Target sequence: MTDACQLIPNTLTMNCKLSVSEWGTVVSRTEEPQLCFNHPERFDYWSQVLRREGLAGRSYWEVEWSGTGVDIAVAYKGIRRKGNSNDCRFGSWRLTCSSAGYSVSHGEKETAVDGPRSSTIGVYLDHSAGALSFYSVSEDTMTLLHRVHTSFTEPLYPGFCIWPHASVKLCSELRTEPPPFLPSL

Starting minibinder sequence: GLYNMDDFKKKRQELLDKGEVYMISIKKENGKYYVQFIVNDYIMPYEVSKEDYEKIKELLKKLQ

The two are predicted to dock like this:
């Protein structure tokens, strides 16, 4: 009876450079003009959006990305929304994906990460264990890119920063555990 | 049928009168043209002609 929970963007948080399509399942950076009305939760500088619902348990989801690059992240609800402040980003845990490869960031620290290139990234959160893992996903393999260990004190919201000419697809099934993990050979 | 300029203007005025939080955007998708209203968590896409898309595009630029 348990249906998977899909990633649904919170359009009230969505920066005005972002557009939704495919009935809310695709979020893209657009160059087309838009009108956006003020909301306290809206990112007004960074091209970011958060998922509508936070996560406090064990959760696995996949994000399909395309274009120049994206950041795939989790953040606390209280992350700053307004201005060209690094506080709008530093409070998140992020995987940056682009044609140049991967890097992971939290706060001011950014570290390059080696791994197979893929347009599909898996994310696993074990909130009570303080573990957040990013995977490169292709066909029948999942390759661990990076694992964060820390203490999470609030529900975490999946989020995305979308670069010019890029997009993410958010219709992946949200699961309580990842598919079986196989070691790289 | 396609959503025309009168439909767009009427809907925009309705949302303004209600004071609802929203976004108004345009997009091209699979050879078709759309105007899209986002009201709170509702996404309401409406297909328009290319001609009306270009008119709405210019109006949005002016209002930004």
């Amino acid at each position: 009876m348990t249906d998977a929970c899909q990633l649904i963007p919170n359009t009230l948080t969505m920066n005005c450079k972002l557009s939704v399509s495919e009935w809310g399942t695709v979020v893209s950076r657009t160059e087309e003009p838009q009108l956006c009305f003020n909301h306290p939760e809206r990112f007004d500088y960074w091209s970011q959006v958060l998922r509508r619902e936070g996560l406090a348990g064990r959760s696995y989801w996949e994000v399909e990305w395309s274009g120049t690059g994206v950041d795939i992240a989790v953040a606390y609800k209280g992350i700053r929304r307004k201005g060209n402040s690094n506080d709008c980003r530093f409070g998140s845990w992020r995987l940056t994906c682009s044609s140049a490869g991967y890097s992971v960031s939290h706060g001011e620290k950014e570290t390059a990460v080696d791994g197979p290139r893929s347009s599909t990234i898996g994310v696993y959160l074990d909130h009570s264990a303080g573990a957040l893992s990013f995977y490169s996903v292709s066909e029948d393999t999942m390759t661990l890119l990076h694992r964060v260990h820390t203490s999470f004190t609030e529900p975490l919201y999946p989020g995305f920063c979308i670069w010019p000419h890029a997009s993410v697809k958010l219709c992946s099934e949200l699961r309580t555990e990842p598919p079986p993990f196989l070691p790289s050979l | 049928g396609l959503y025309n300029m009168d439909d767009f203007k009427k809907k925009r005025q309705e949302l303004l009168d209600k004071g609802e939080v929203y976004m108004i955007s345009i997009k091209k998708e699979n050879g078709k043209y759309y105007v899209q209203f986002i009201v709170n968590d509702y996404i309401m896409p409406y297909e328009v002609s290319k001609e009306d898309y270009e008119k709405i595009k210019e109006l949005l630029k002016k209002l930004q």

The target is a B30.2/SPRY domain-containing protein from Osteoglossocephalai, possibly just one domain of it. The 64-residue binder lays its first strand along the target loop running from Glu32 to Phe37, pairing backbone to backbone, while its second helix covers target Pro33 and Leu35. Its other strands reach target Thr11 and the stretch around Val20.

All structures and changes in binding here are predictions, not measurements. Each design edits the parent, the best binder so far.

## Design 1

Binding for Leu16Asp + Leu63Ala is predicted to be about level with the parent. Ala63 only grazes target Leu35, which leucine packed against, and Asp16 brushes target Phe37. The long side chain at binder position 63 appears dispensable here, but with no gain the parent stays.

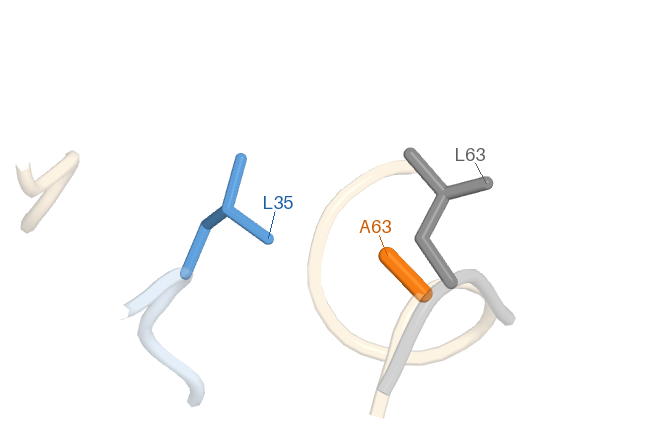
Leu63Ala beside target Leu35, with the old side chain gray, the new one orange and target residues blue. Only one of the repeated predictions is pictured each time, with dashes for its possible hydrogen bonds; only those that persist from model to model count as bonds in the text.

## Design 2

Ser25Ala + Leu63Lys brings predicted binding down. Alanine still touches target Gln34 but lacks the hydroxyl that hydrogen-bonded to it, while Lys63 keeps the packing on target Leu35. The lost bond is a plausible cause, though several packing contacts elsewhere also disappear. Both edits are dropped.

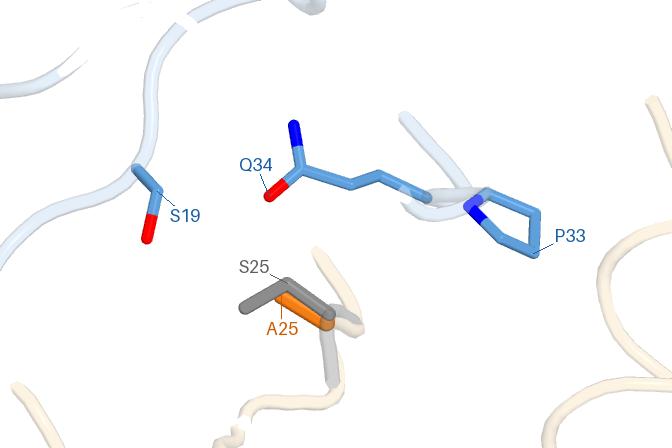
Ser25Ala with target Ser19, Pro33 and Gln34.

## Design 3

Tyr3Phe + Ile38Phe likely makes the binder neither tighter nor looser. Binder position 3 has no steady contact either way. Phe38 extends isoleucine's contact with target Thr11 to Met14 and Val20, but binder Val21 loses its packing and Tyr22 shifts partners. Gains and losses may cancel, and the parent stays.

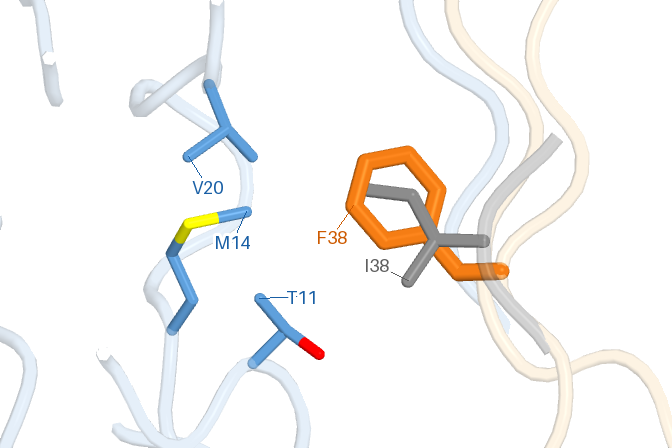
Ile38Phe with target Thr11, Met14 and Val20.

## Design 4

Gln36Leu + Asn40Val is a predicted regression. Binder Gln36 hydrogen-bonded to the backbone of target Val20, which leucine's side chain cannot do. Val40 gains packing on target Leu12 and a backbone hydrogen bond to Thr11, apparently too little to compensate. Neither edit is kept.

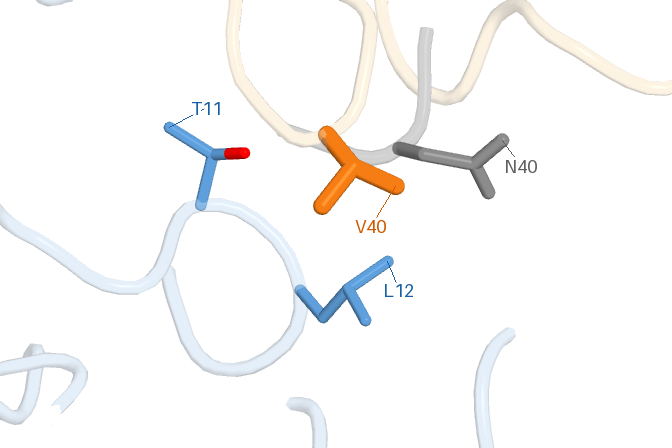
Asn40Val with target Thr11 and Leu12.

## Design 5

With Tyr22Asn + Pro45Thr, the modelled interaction gains strength. Asn22 gives up tyrosine's packing on target Phe37 but keeps the backbone pairing with it. It also hydrogen-bonds to target Thr11 and Arg42 and packs on Leu12. A short amide, able to both donate and accept hydrogen bonds, seems well suited to these polar neighbors.

Thr45 packs on target Glu22, where proline lay on Trp23, and binder Glu29 no longer sits near the like charge of Glu22. Either edit could contribute, and both pass into the new parent.

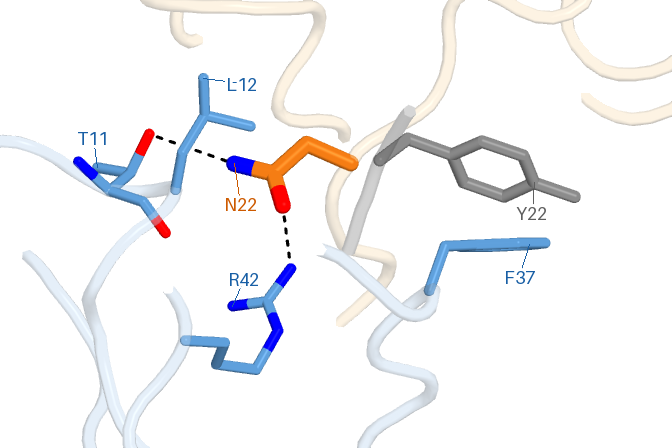
Tyr22Asn with target Thr11, Leu12, Phe37 and Arg42.

## Design 6

Predicted binding for Ile43Glu + Leu60Glu is far lower than for the parent. No reliable bound arrangement emerges, so new contacts cannot be read. Binder Ile43 covered target Val20, and Leu60 covered Pro33 and Leu35; placing charges against these nonpolar surfaces is probably costly. The parent stays.

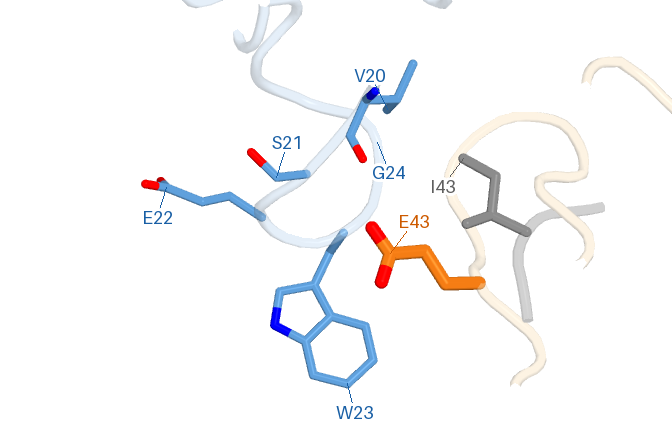
Ile43Glu with the target stretch from Val20 to Gly24.

## Design 7

Arg12Phe + Asn40Lys sends predicted binding up. Binder Arg12 had no steady contact, whereas Phe12 reaches from the first helix to target Leu35, although binder Leu60 loses touch with that residue. Lys40 keeps the backbone hydrogen bond to target Thr11 and adds packing on Leu12, presumably through its long hydrocarbon stem. Covering these two leucines may explain the gain, and both edits carry forward.

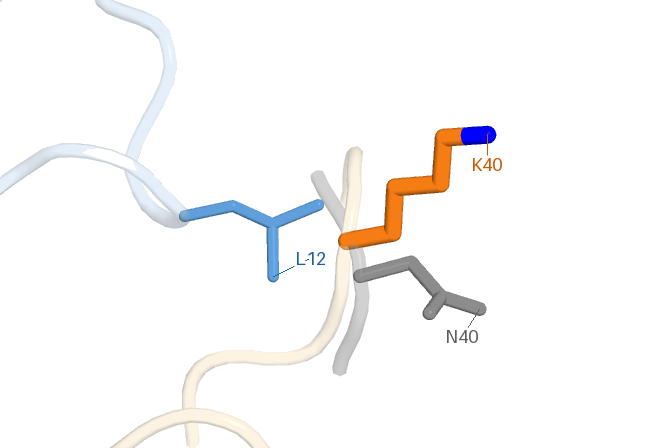
Asn40Lys beside target Leu12.

## Design 8

Lys40Ser + Leu60Phe likely gives a looser binder. Serine retains the backbone bond to target Thr11 but no longer packs on Leu12. Phe60 spreads from target Pro33 onto Gln34 and Leu35, yet binder Ile26 loses its hold on Pro33, perhaps crowded out by the ring. Both edits are discarded.

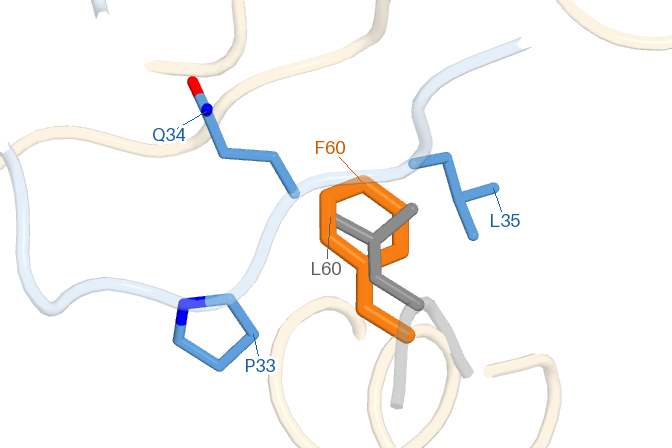
Leu60Phe with target Pro33, Gln34 and Leu35.

## Design 9

Asn22Lys + Gln36Tyr is a large predicted regression. Lys22 keeps the backbone pairing with target Phe37 and the packing on Leu12, but loses the hydrogen bonds to Thr11 and Arg42, whose positive charge may repel it. Tyr36 packs on target Ser21 instead of bonding to the Val20 backbone, and binder Lys27 loses its bond to that backbone too. Two polar anchors thus go at once, and the parent stays.

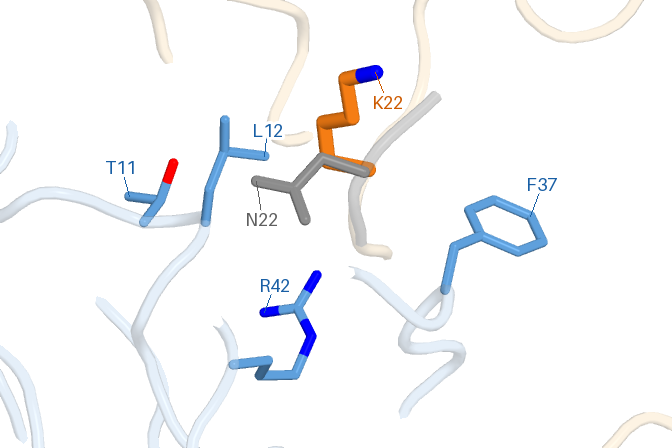
Asn22Lys with target Thr11, Leu12, Phe37 and Arg42.

## Design 10

With Phe12Met + Ile26Phe, the modelled interaction loses a great deal of strength. Met12 does not maintain phenylalanine's contact with target Leu35. Phe26 only skims target Glu32 and Pro33, where isoleucine packed on the proline, suggesting that the ring fits poorly. Binder Lys61 also leaves Pro33, and Asn22 loses part of its hydrogen bonding. Neither edit is kept.

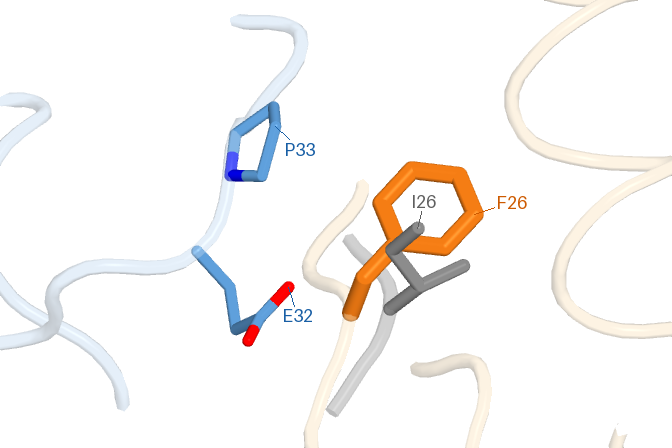
Ile26Phe with target Glu32 and Pro33, the old binder laid onto the new pose.

## Design 11

Binding for Phe12Tyr + Ser25Ile is predicted to be far below the parent's. Tyr12 still packs on target Leu35. Ile25 touches target Ser19 and Gln34 but, like alanine earlier, cannot hydrogen-bond through its side chain. Binder Ile26 and Ile43 also lose their packing. Added bulk at position 25 may displace the strand, though a cost from tyrosine's hydroxyl cannot be excluded. The parent stays.

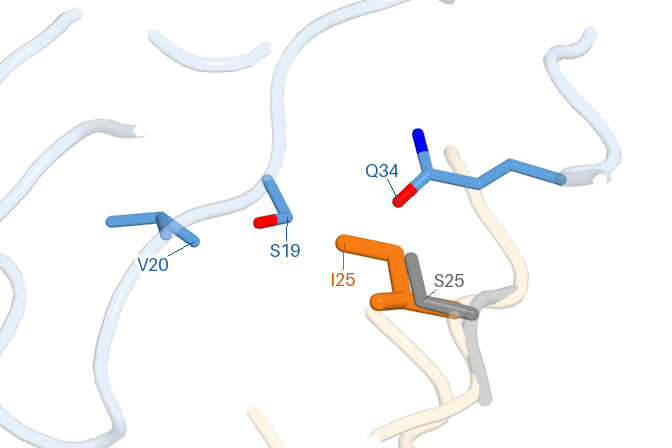
Ser25Ile with target Ser19, Val20 and Gln34.

## Design 12

Asn22Lys + Ile26Tyr takes predicted binding sharply down. The model finds no dependable placement for the binder. Lysine again replaces the amide that bonded to target Thr11 and Arg42, and another ring replaces the isoleucine on target Pro33. The earlier difficulties may be compounding, and both edits are dropped.

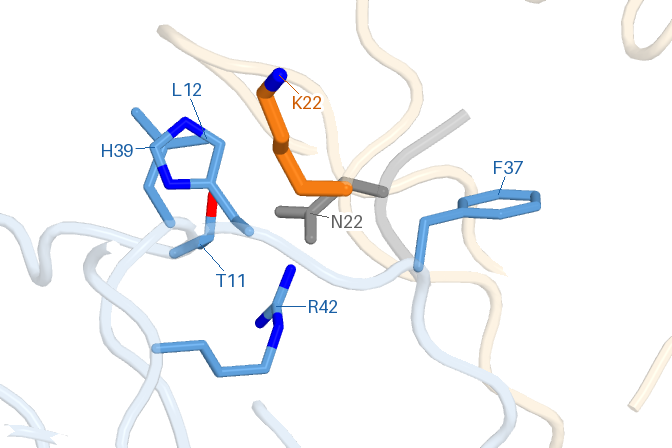
Asn22Lys with target Thr11, Leu12, Phe37, His39 and Arg42.

## Design 13

Val39Tyr + Lys40Leu likely loosens binding. Tyr39, like valine, hardly reaches target Thr11. Leu40 still packs on target Leu12 and adds packing on Arg52, while its backbone hydrogen bond switches from Thr11 to Arg52. These contacts do not clearly explain the decline. The parent stays.

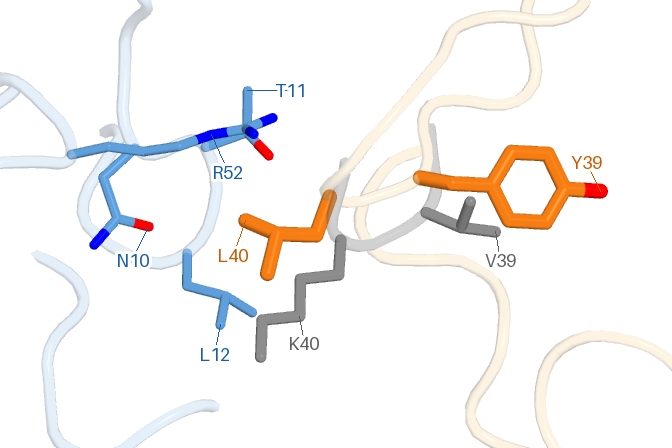
Lys40Leu and Val39Tyr with target Asn10, Thr11, Leu12 and Arg52.

## Design 14

Val21Phe + Val39Thr is a predicted improvement. Binder Val21 packed on target Phe37 alone, whereas Phe21 spans Leu35, Cys36 and Phe37, a nonpolar stretch well matched to a broad ring. Thr39 stays at the fringe of target Thr11. Binder Leu16 leaves Phe37 and Asn22 loses its backbone bond to target Arg42. The ring is the likelier source of the gain, although it is not tested alone. Both edits enter the parent.

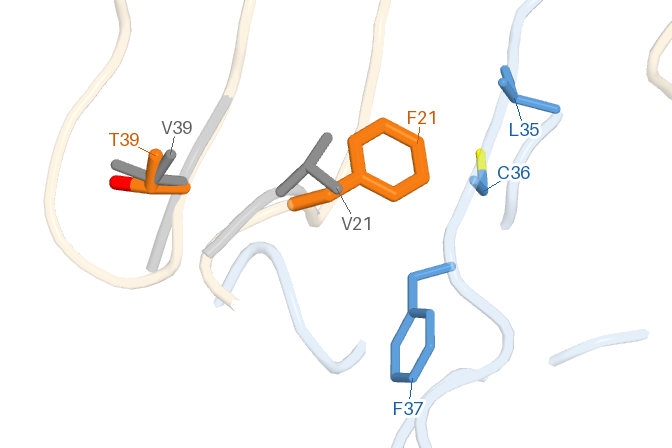
Val21Phe and Val39Thr with target Leu35, Cys36 and Phe37.

## Design 15

With Ile26Ser + Ile43Asn, the modelled interaction weakens greatly. Ser26 hydrogen-bonds to the backbone of target Pro33 but gives up isoleucine's packing on Glu32 and Pro33. Asn43 merely brushes target Val20 and its neighbors, and binder Lys57 loses its salt bridge to target Glu32. The new hydrogen bonds apparently cannot make up for these losses, so the parent stays.

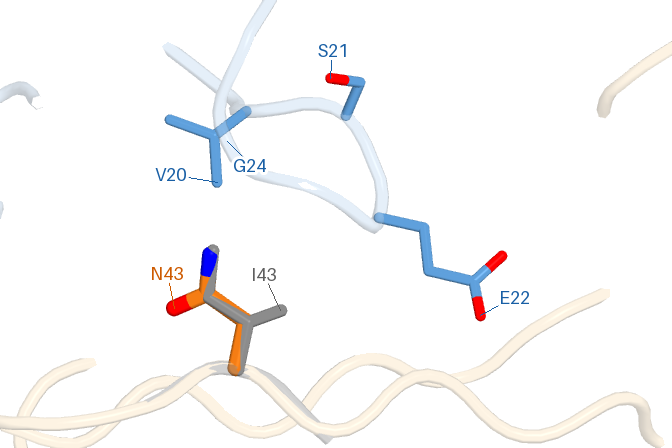
Ile43Asn with target Val20, Ser21, Glu22 and Gly24.

## The resulting binder

The best binder is design 14: GLYNMDDFKKKFQELLDKGEFNMISIKKENGKYYVQFITKDYIMTYEVSKEDYEKIKELLKKLQ

It carries Arg12Phe + Val21Phe + Tyr22Asn + Val39Thr + Asn40Lys + Pro45Thr. It is predicted to bind far better than the starting design, with a confidently modelled interface.

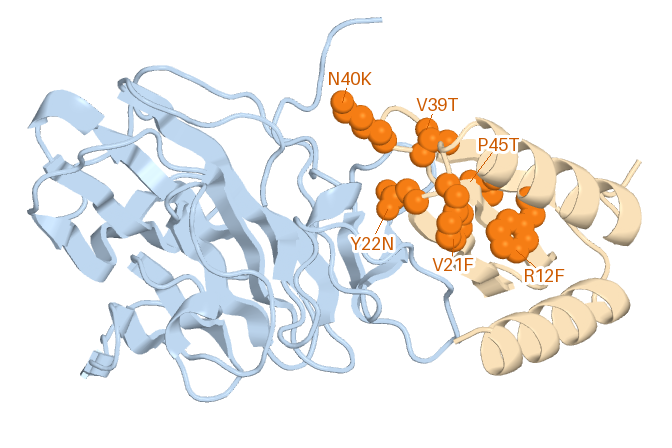
The whole final complex, with the target pale blue, the binder pale orange and side chains that differ from the start as orange spheres.

## What this target wants

The predictions favor a binder strand paired with the target loop, through the backbones of binder positions 22 and 24 to target Phe37 and Leu35. Around it they favor phenylalanines at binder positions 12 and 21 over the nonpolar patch at target Leu35, and medium aliphatic side chains elsewhere: Ile26 and Leu60 on target Pro33, and Ile43 on target Val20.

The favored polar anchors are binder Asn22 to target Thr11 and Arg42, Ser25 to target Gln34, and Lys27 and Gln36 to the target Val20 backbone. Binder Lys40 rests on target Leu12, while salt bridges join binder Lys57 to target Glu32 and binder Asp41 to target Arg52.

Because the edits come in pairs, single-position lessons remain inferences. Still, the predictions argue against lysine at binder position 22, rings or serine at 26, polar replacements at 43, glutamate or phenylalanine at 60, and losing the hydrogen-bonding side chains at 25 and 36. They favor extra bulk where it covers nonpolar target surface while leaving the main anchors in place.